# Side-chain substitutions in a nanobody designed against a putative nickel-responsive regulator

The target was a putative nickel-responsive regulator from Halobacteria, and the sequence used may represent one domain of it.

Target sequence: MSEDLDRMSVTLPPDLLGDLDGVVDAGDYDSRSEATRDALRAFVTEFNRQTDLAGALSGTVVVLYDHDDADVAAEMTSLQHEFADTIIAVHHVHLRSHLCLESIAVDGDGEDIEALLARLRPLKGVQQVKLTVVEVDSETDHHS

The binder was a nanobody (VHH) of 112 residues.

Starting sequence: EVQLVESGGGLVQAGGSLRLSCVASGIIISNHVMAWYRQPPGNERDWVATIYREKLHYADSVKGRFTVSRDNAKNTLYLQMNSLEPEDTATYYCWDDSNEIWGQGTLVTVSS

In silico complex, binder last:
């Protein structure tokens, strides 16, 4: 029932609380509580998606990095060799200034994909590593 | 405070063995993606091994000689290094990918 709400209390850094109030105002939320519930739902949904990475999946890894750090270019070559069974394709884009974007299409065991992510995040010059998982429509094949 | 503290480094003769430990405090690492890296003198940091759940990955240069493992009861990551070669001389670092933090490193020197 909608009447069965529980309570929790948290303390936040002042900057984060201020950012949340900005989201409440800009995002057309009725309250901090409403915005917080939405944020928690999104967080829990994302956590559960990552937990499901234990099986086979397909997706894209996006890496934003500073190309002036030569380590990233050399490491990408090594990673394509080491994860040859998981990496389908790599698309390299030169962005403005010294920033580069690698788009890495992956298909394989989620644990191997997590190992790949763990090789990317600590590289000097890497600014962001994102994984987007796509649902592969194996259950809607009309011939199955 | 969240920390990773490596230990077990030292001087060893070629062909010898060492076991490195990485003790985590302030966090529980049982479900984390954890890794070992090493930095040879005057060189960049190189990946050595990764562990996540049942999956282990190793650099080609250490396959068959090094074994990464985890003891969840002790909240500790291990690196067993066998058949050590002078090329294995480096400072070894523990990496917690889930929190994106490094340990302080432990020096391993392999003499010929």
């Amino acid at each position: 029932m909608s009447e069965d709400l529980d309570r929790m209390s948290v303390t936040l850094p002042p900057d984060l609380l201020g950012d949340l109030d900005g989201v409440v105002d800009a995002g057309d939320y009725d309250s901090r509580s409403e915005a917080t519930r939405d944020a928690l739902r999104a967080f829990v949904t994302e956590f559960n998606r990552q937990t499901d990475l234990a099986g086979a999946l397909s997706g894209t890894v996006v890496v934003l990095y500073d190309h002036d750090d030569a380590d990233v270019a050399a490491e990408m070559t090594s990673l394509q060799h080491e994860f040859a069974d998981t990496i389908i394709a790599v698309h390299h884009v030169h962005l403005r200034s010294h920033l580069c974007l690698e788009s890495i299409a992956v298909d394989g065991d989620g644990e191997d994909i997590e190992a790949l992510l763990a090789r990317l995040r600590p590289l000097k010059g890497v600014q962001q590593v994102k994984l987007t998982v796509v649902e592969v429509d194996s259950e809607t094949d009309h011939h199955s | 405070e969240v920390q990773l503290v490596e230990s077990g480094g030292g001087l060893v003769q070629a062909g010898g063995s060492l076991r490195l430990s990485c003790v985590a405090s302030g966090i529980i690492i049982s479900n984390h993606v954890m890794a070992w890296y090493r930095q040879p003198p005057g060189n960049e940091r190189d990946w050595v091994a990764t562990i996540y759940r049942e999956k282990l990955h190793y650099a080609d240069s250490v396959k068959g000689r090094f074994t990464v493992s985890r003891d969840n009861a002790k909240n500790t990551l291990y690196l067993q290094m066998n058949s050590l070669e002078p090329e294995d001389t480096a400072t070894y670092y523990c990496w917690d990918d889930s929190n994106e933090i490094w340990g302080q490193g432990t020096l391993v020197t392999v003499s010929s």

The site centred on a helical stretch of the target running from Gly110 to Arg121, together with the adjoining loop at Pro122. Both chains are numbered sequentially, without an antibody numbering scheme. All structures and effects described here were computed rather than measured, and real binding may differ. Each step was compared with the parent sequence, meaning the best design up to that point.

## Step 1. H57Y

H57Y, in CDR2, was predicted to be very helpful. The binder's His57 had touched target Phe83 and hydrogen-bonded to Asp112. Tyrosine kept a hydrogen bond to Asp112 and rested against Ala115 instead of Phe83, while binder Trp47 lost contact with target Glu82. The larger ring may have fitted the helix better while still offering a donor to the carboxylate. This variant became the parent sequence.

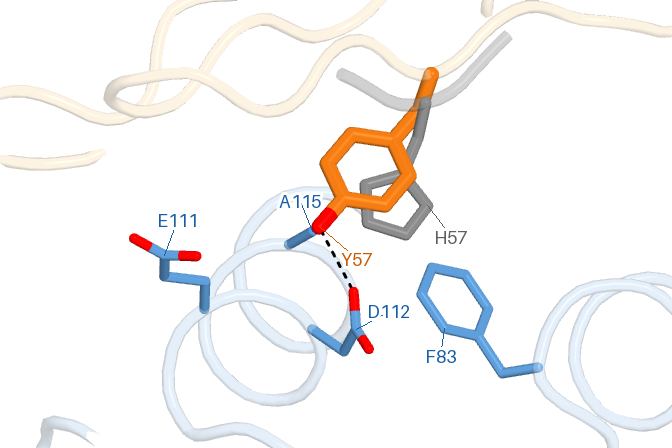
H57Y near target Phe83, Glu111, Asp112 and Ala115, with the old side chain in gray, the new one in orange and target residues in blue. Dashes in these pictures mark polar contacts in a single prediction; the text follows the consensus of the predictions, so the two can differ.

## Step 2. Y52E

Y52E, also in CDR2, was predicted to be very harmful. Binder Tyr52 had lain against target Glu111 and Glu114, whereas the variant could not be placed on the target with confidence. Exchanging a neutral ring for a carboxylate beside these glutamates probably cost nonpolar contact and added repulsion. Tyr52 was retained.

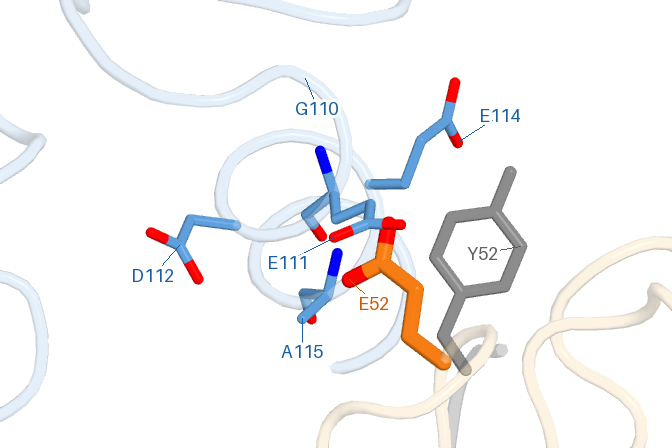
Y52E overlaid on the parent pose, near target Glu111, Asp112, Glu114 and Ala115.

## Step 3. E100Q

The CDR3 substitution E100Q was predicted to be harmless. Glutamine touched target Arg121 just as the binder's glutamate had, suggesting that this contact did not need a negative charge. With no gain, the substitution was not carried forward.

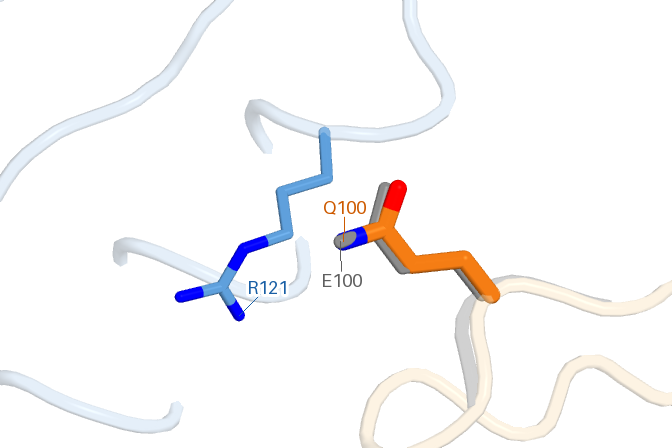
E100Q beside target Arg121.

## Step 4. W95E

For W95E, in CDR3, the predicted effect was strongly harmful. Binder Trp95 had rested on target Arg121 and Pro122, but glutamate made no lasting contact. In addition, binder Glu100 lost its contact with Arg121, and binder Glu54 came close to the like-charged target Glu111. The broad indole surface was probably needed to cover the end of the helix, and Trp95 was kept.

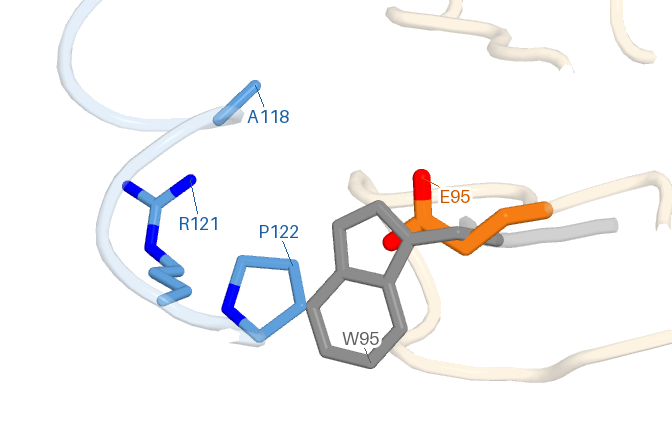
W95E near target Ala118, Arg121 and Pro122.

## Step 5. E54S

E54S, in CDR2, was predicted to be harmless, with no real change either way. Neither glutamate nor serine at this binder position engaged the target consistently, which may explain why removing the charge mattered so little. The parent sequence stayed the same.

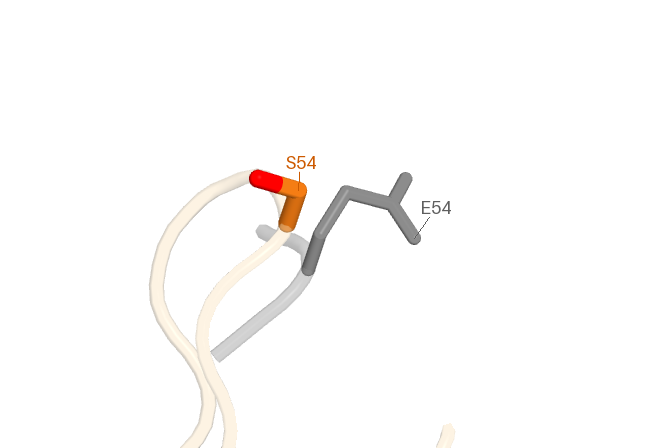
E54S, with no target residue close enough to be drawn.

## Step 6. Y57F

Removing the hydroxyl through Y57F was predicted to be harmful. Phenylalanine touched target Phe83, Asp112 and Ala115 but could not form tyrosine's hydrogen bond to Asp112. Binder Tyr37 also lost contact with target Pro122. An aromatic ring alone thus appeared insufficient beside this aspartate, and Tyr57 was retained.

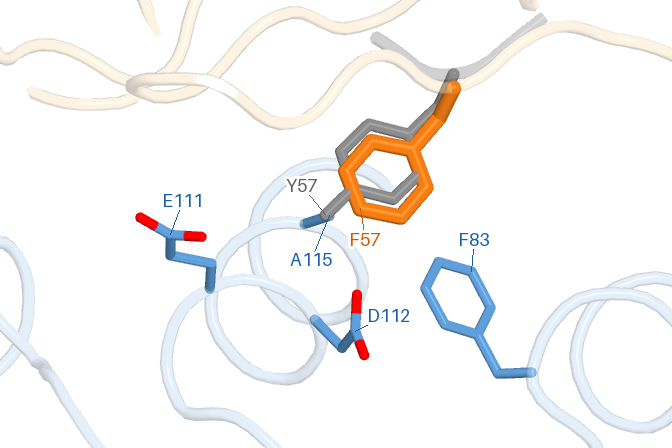
Y57F among target Phe83, Glu111, Asp112 and Ala115.

## Step 7. Y57K

Y57K was predicted to be severely harmful and was discarded. The binder's Tyr57 had joined target Asp112 and Ala115, and with lysine there the model found no reliable binding arrangement. Lysine could in principle pair with an aspartate, but its flexible chain was probably a poor replacement for a flat ring against the helix.

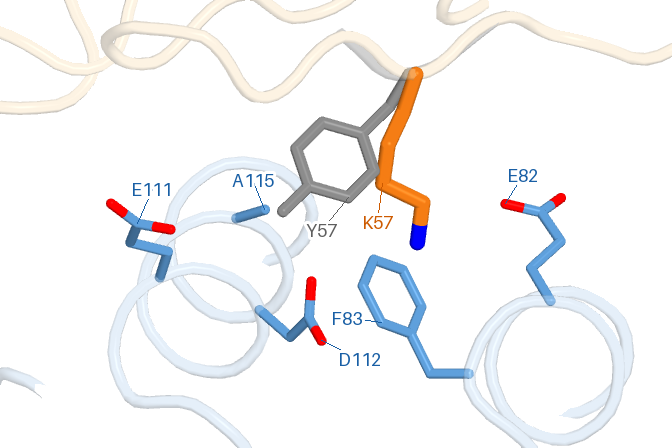
Y57K overlaid on the parent pose, near target Glu82, Phe83, Glu111, Asp112 and Ala115.

## Step 8. D97F

The prediction for D97F, in CDR3, was very harmful. Binder Asp97 had touched target Ala118 and Arg121 and formed a salt bridge with the arginine. The variant's position on the target was uncertain. Phenylalanine removed the charge pair and may have been too bulky for the space, so Asp97 stayed.

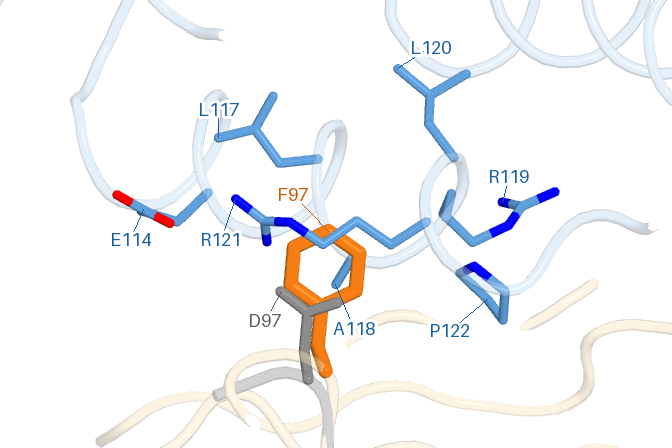
D97F overlaid on the parent pose, near target Glu114, Leu117, Ala118, Arg121 and Pro122.

## Step 9. Y57W

Y57W was predicted to be harmless, performing about as well as the parent sequence. Like tyrosine, the binder's tryptophan hydrogen-bonded to target Asp112 and touched Ala115, and it also lay against Phe83 and Glu111. The wider contact brought no gain, and tyrosine was kept. Together, the variants at this position suggested a preference for a large aromatic side chain bearing a hydrogen-bond donor.

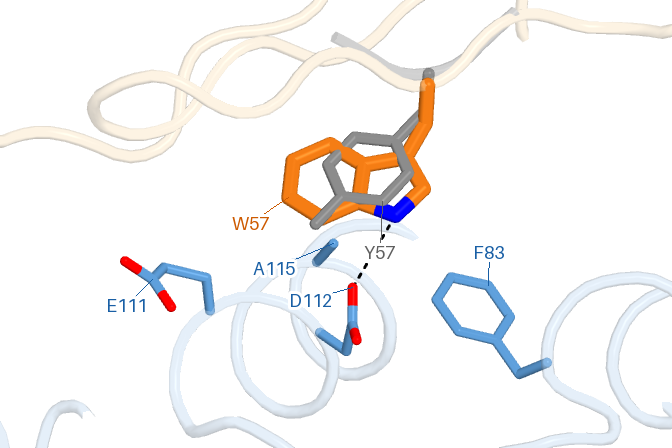
Y57W among target Phe83, Glu111, Asp112 and Ala115.

## Step 10. S98D

S98D, in CDR3, was predicted to be highly harmful and was not kept. Binder Ser98 had made no persistent contact with the target, yet the variant gave no dependable model of the complex. The contacts did not explain this result. One possibility is that another negative charge beside binder Asp96 and Asp97 disturbed the loop.

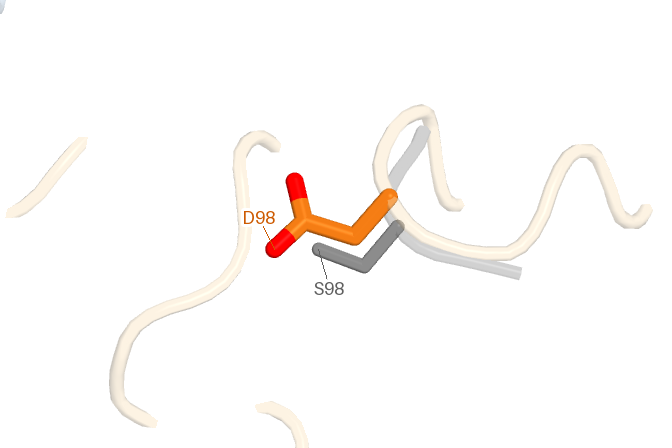
S98D overlaid on the parent pose, with no target residue close enough to be drawn.

## Step 11. R53D

The charge reversal R53D, in CDR2, was predicted to be harmful. Binder Arg53 had lain against target Glu111 and formed a salt bridge with it. Aspartate instead put a negative charge near that glutamate, presumably turning attraction into repulsion. Arg53 was retained.

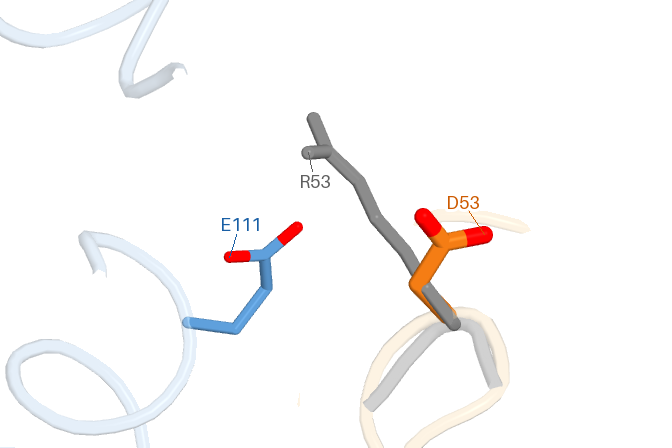
R53D beside target Glu111.

## Step 12. T50S

T50S, in CDR2, left the prediction essentially unchanged and was therefore expected to be harmless. Threonine and serine both only grazed target Arg119. Binder Val33 gained contact with target Glu114, while binder Tyr37 lost contact with Pro122. The threonine methyl group seemed to contribute little, and the substitution was not adopted.

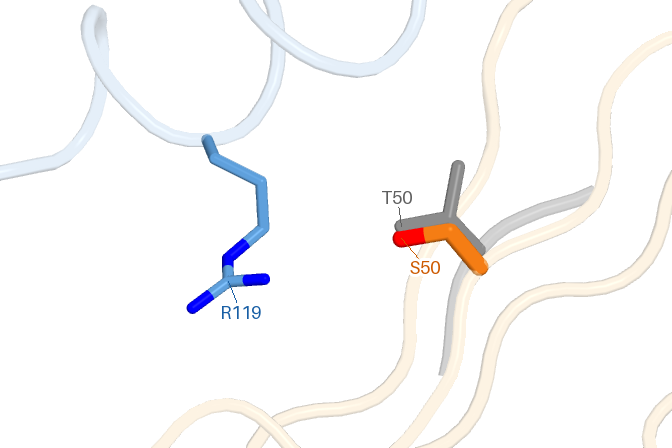
T50S near target Arg119.

## Step 13. D97E

Although chemically conservative, D97E was predicted to be very harmful. Glutamate preserved the charge with which binder Asp97 had paired with target Arg121, but the variant could not be positioned reliably. As with phenylalanine, a larger side chain may not have fitted next to target Ala118. Length appeared to matter here, and aspartate was kept.

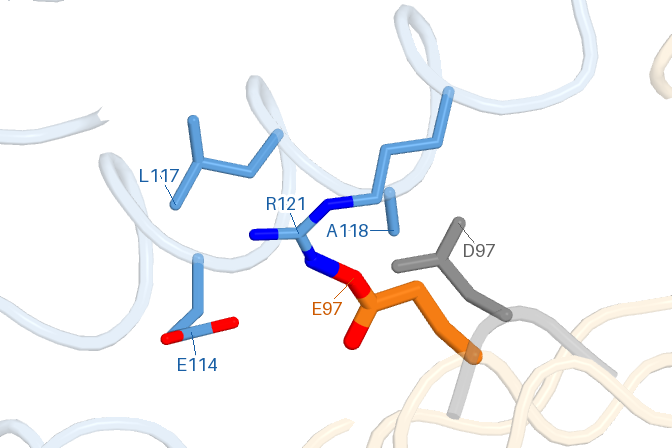
D97E near target Glu114, Leu117, Ala118 and Arg121.

## Step 14. K55M

A strongly harmful effect was predicted for K55M, in CDR2. Binder Lys55 had formed salt bridges with target Asp109 and Asp112 and touched Glu111. With methionine, the arrangement of the complex was unresolved. Methionine is similar in length but uncharged, so the ammonium group was probably what suited this acidic patch. Lys55 remained in place.

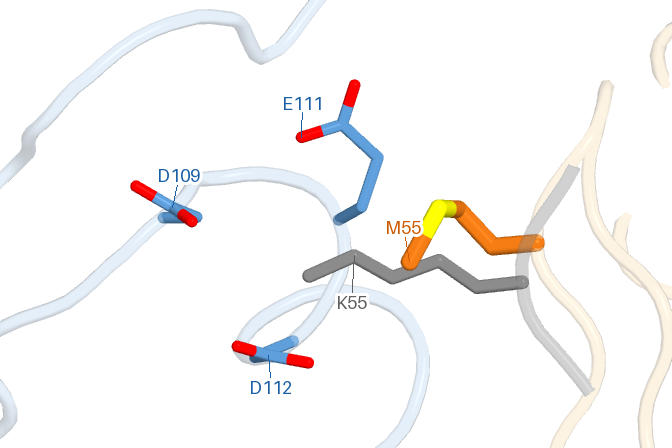
K55M near target Asp109, Glu111 and Asp112.

## Step 15. R53F

R53F was predicted to be very harmful and was set aside. Phenylalanine could not reproduce the salt bridge from binder Arg53 to target Glu111, and no convincing placement emerged. Both replacements at this position removed the positive charge, pointing to its importance, although the contacts did not explain why the neutral ring fared worse than aspartate.

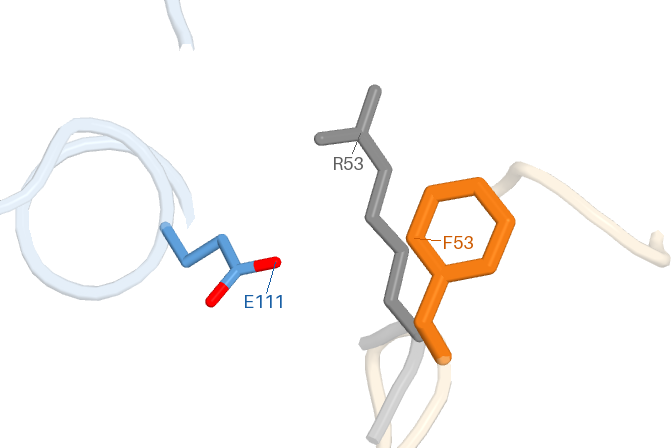
R53F overlaid on the parent pose, beside target Glu111.

## Step 16. Y52R

The substitution Y52R was predicted to be severely harmful. Arginine might have complemented target Glu111 and Glu114, which binder Tyr52 had touched, but the model did not settle on a bound orientation. Since glutamate had also fared badly, this position seemed to disfavor a charged side chain of either sign. The parent sequence was unchanged.

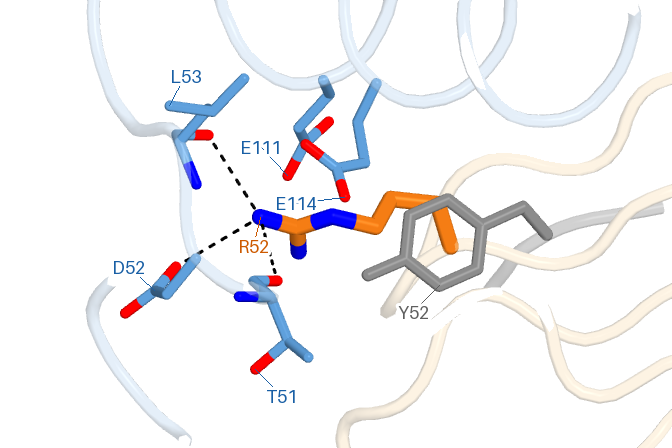
Y52R near target Thr51, Asp52, Leu53, Glu111 and Glu114.

## Step 17. W95L

For W95L, the prediction was very harmful. Binder Trp95 had covered target Arg121 and Pro122, whereas the leucine variant had no well-defined placement. Leucine is hydrophobic but smaller and lacks a flat ring, so hydrophobicity alone was apparently not enough. Tryptophan was retained.

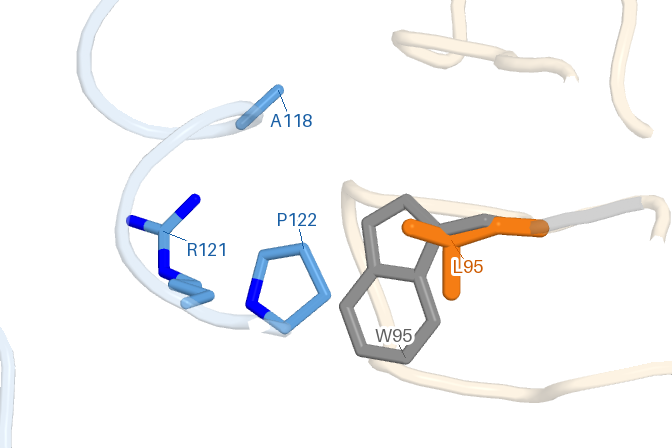
W95L overlaid on the parent pose, near target Ala118, Arg121 and Pro122.

## Step 18. Y52V

Y52V was predicted to be helpful. Valine preserved the binder's contacts with target Glu111 and Glu114 and also touched Ala115. Binder Arg53 gained a salt bridge to Glu114, and binder Tyr37 gained a hydrogen bond to the backbone of Ala118. Binder Val33 shifted from target Ala118 to Glu114, and Lys55 lost its salt bridge to Asp109. A compact, uncharged side chain may have let the nanobody sit more snugly on the helix. This variant became the parent sequence.

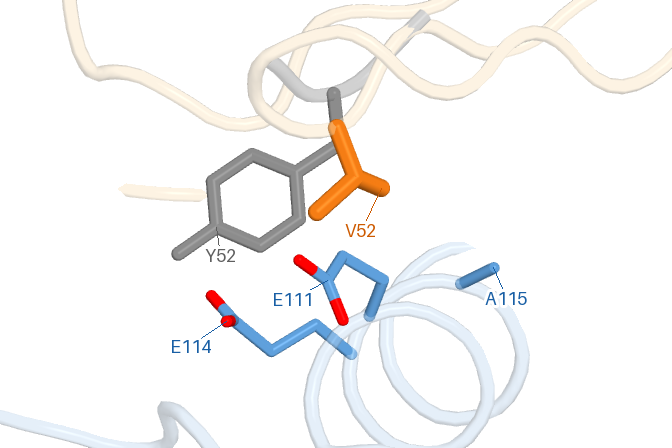
Y52V beside target Glu111, Glu114 and Ala115.

## Final design and preferences of the target

The best design overall carried H57Y and Y52V. It was predicted to be far better than the starting nanobody, and its interface was modelled with confidence.

Final sequence: EVQLVESGGGLVQAGGSLRLSCVASGIIISNHVMAWYRQPPGNERDWVATIVREKLYYADSVKGRFTVSRDNAKNTLYLQMNSLEPEDTATYYCWDDSNEIWGQGTLVTVSS

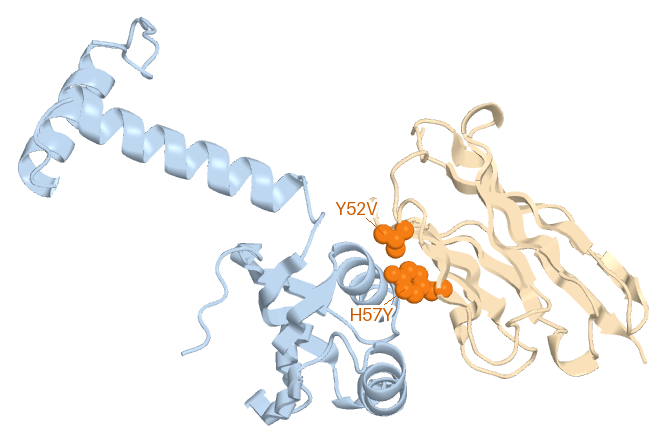
The whole final complex, with the target in pale blue, the binder in pale orange and side chains that differ from the start as orange spheres.

At the acidic start of the target helix, the predictions favored positive side chains in CDR2, with Arg53 pairing with target Glu111 and Glu114, and Lys55 with Asp112. Binder position 57 was best served by tyrosine or tryptophan, each able to cover target Ala115 and donate a hydrogen bond to Asp112. Position 52 favored the small, nonpolar valine over tyrosine, despite its acidic neighbors.

At the other end of the helix, the predictions favored the broad ring of binder Trp95 over target Arg121 and Pro122, and the short carboxylate of binder Asp97 paired with Arg121. Framework residues Tyr37, Trp47 and Trp102 contacted the target around Ala118, Arg119 and Pro122 but were not varied. Binder positions 50, 54 and 100 each tolerated the modest change tried.

The changes to avoid, according to the predictions, were a charge at binder position 52, loss of the positive charge at 53 or 55, loss of the ring or donor at 57, a smaller side chain at 95, a larger one at 97, and aspartate at 98.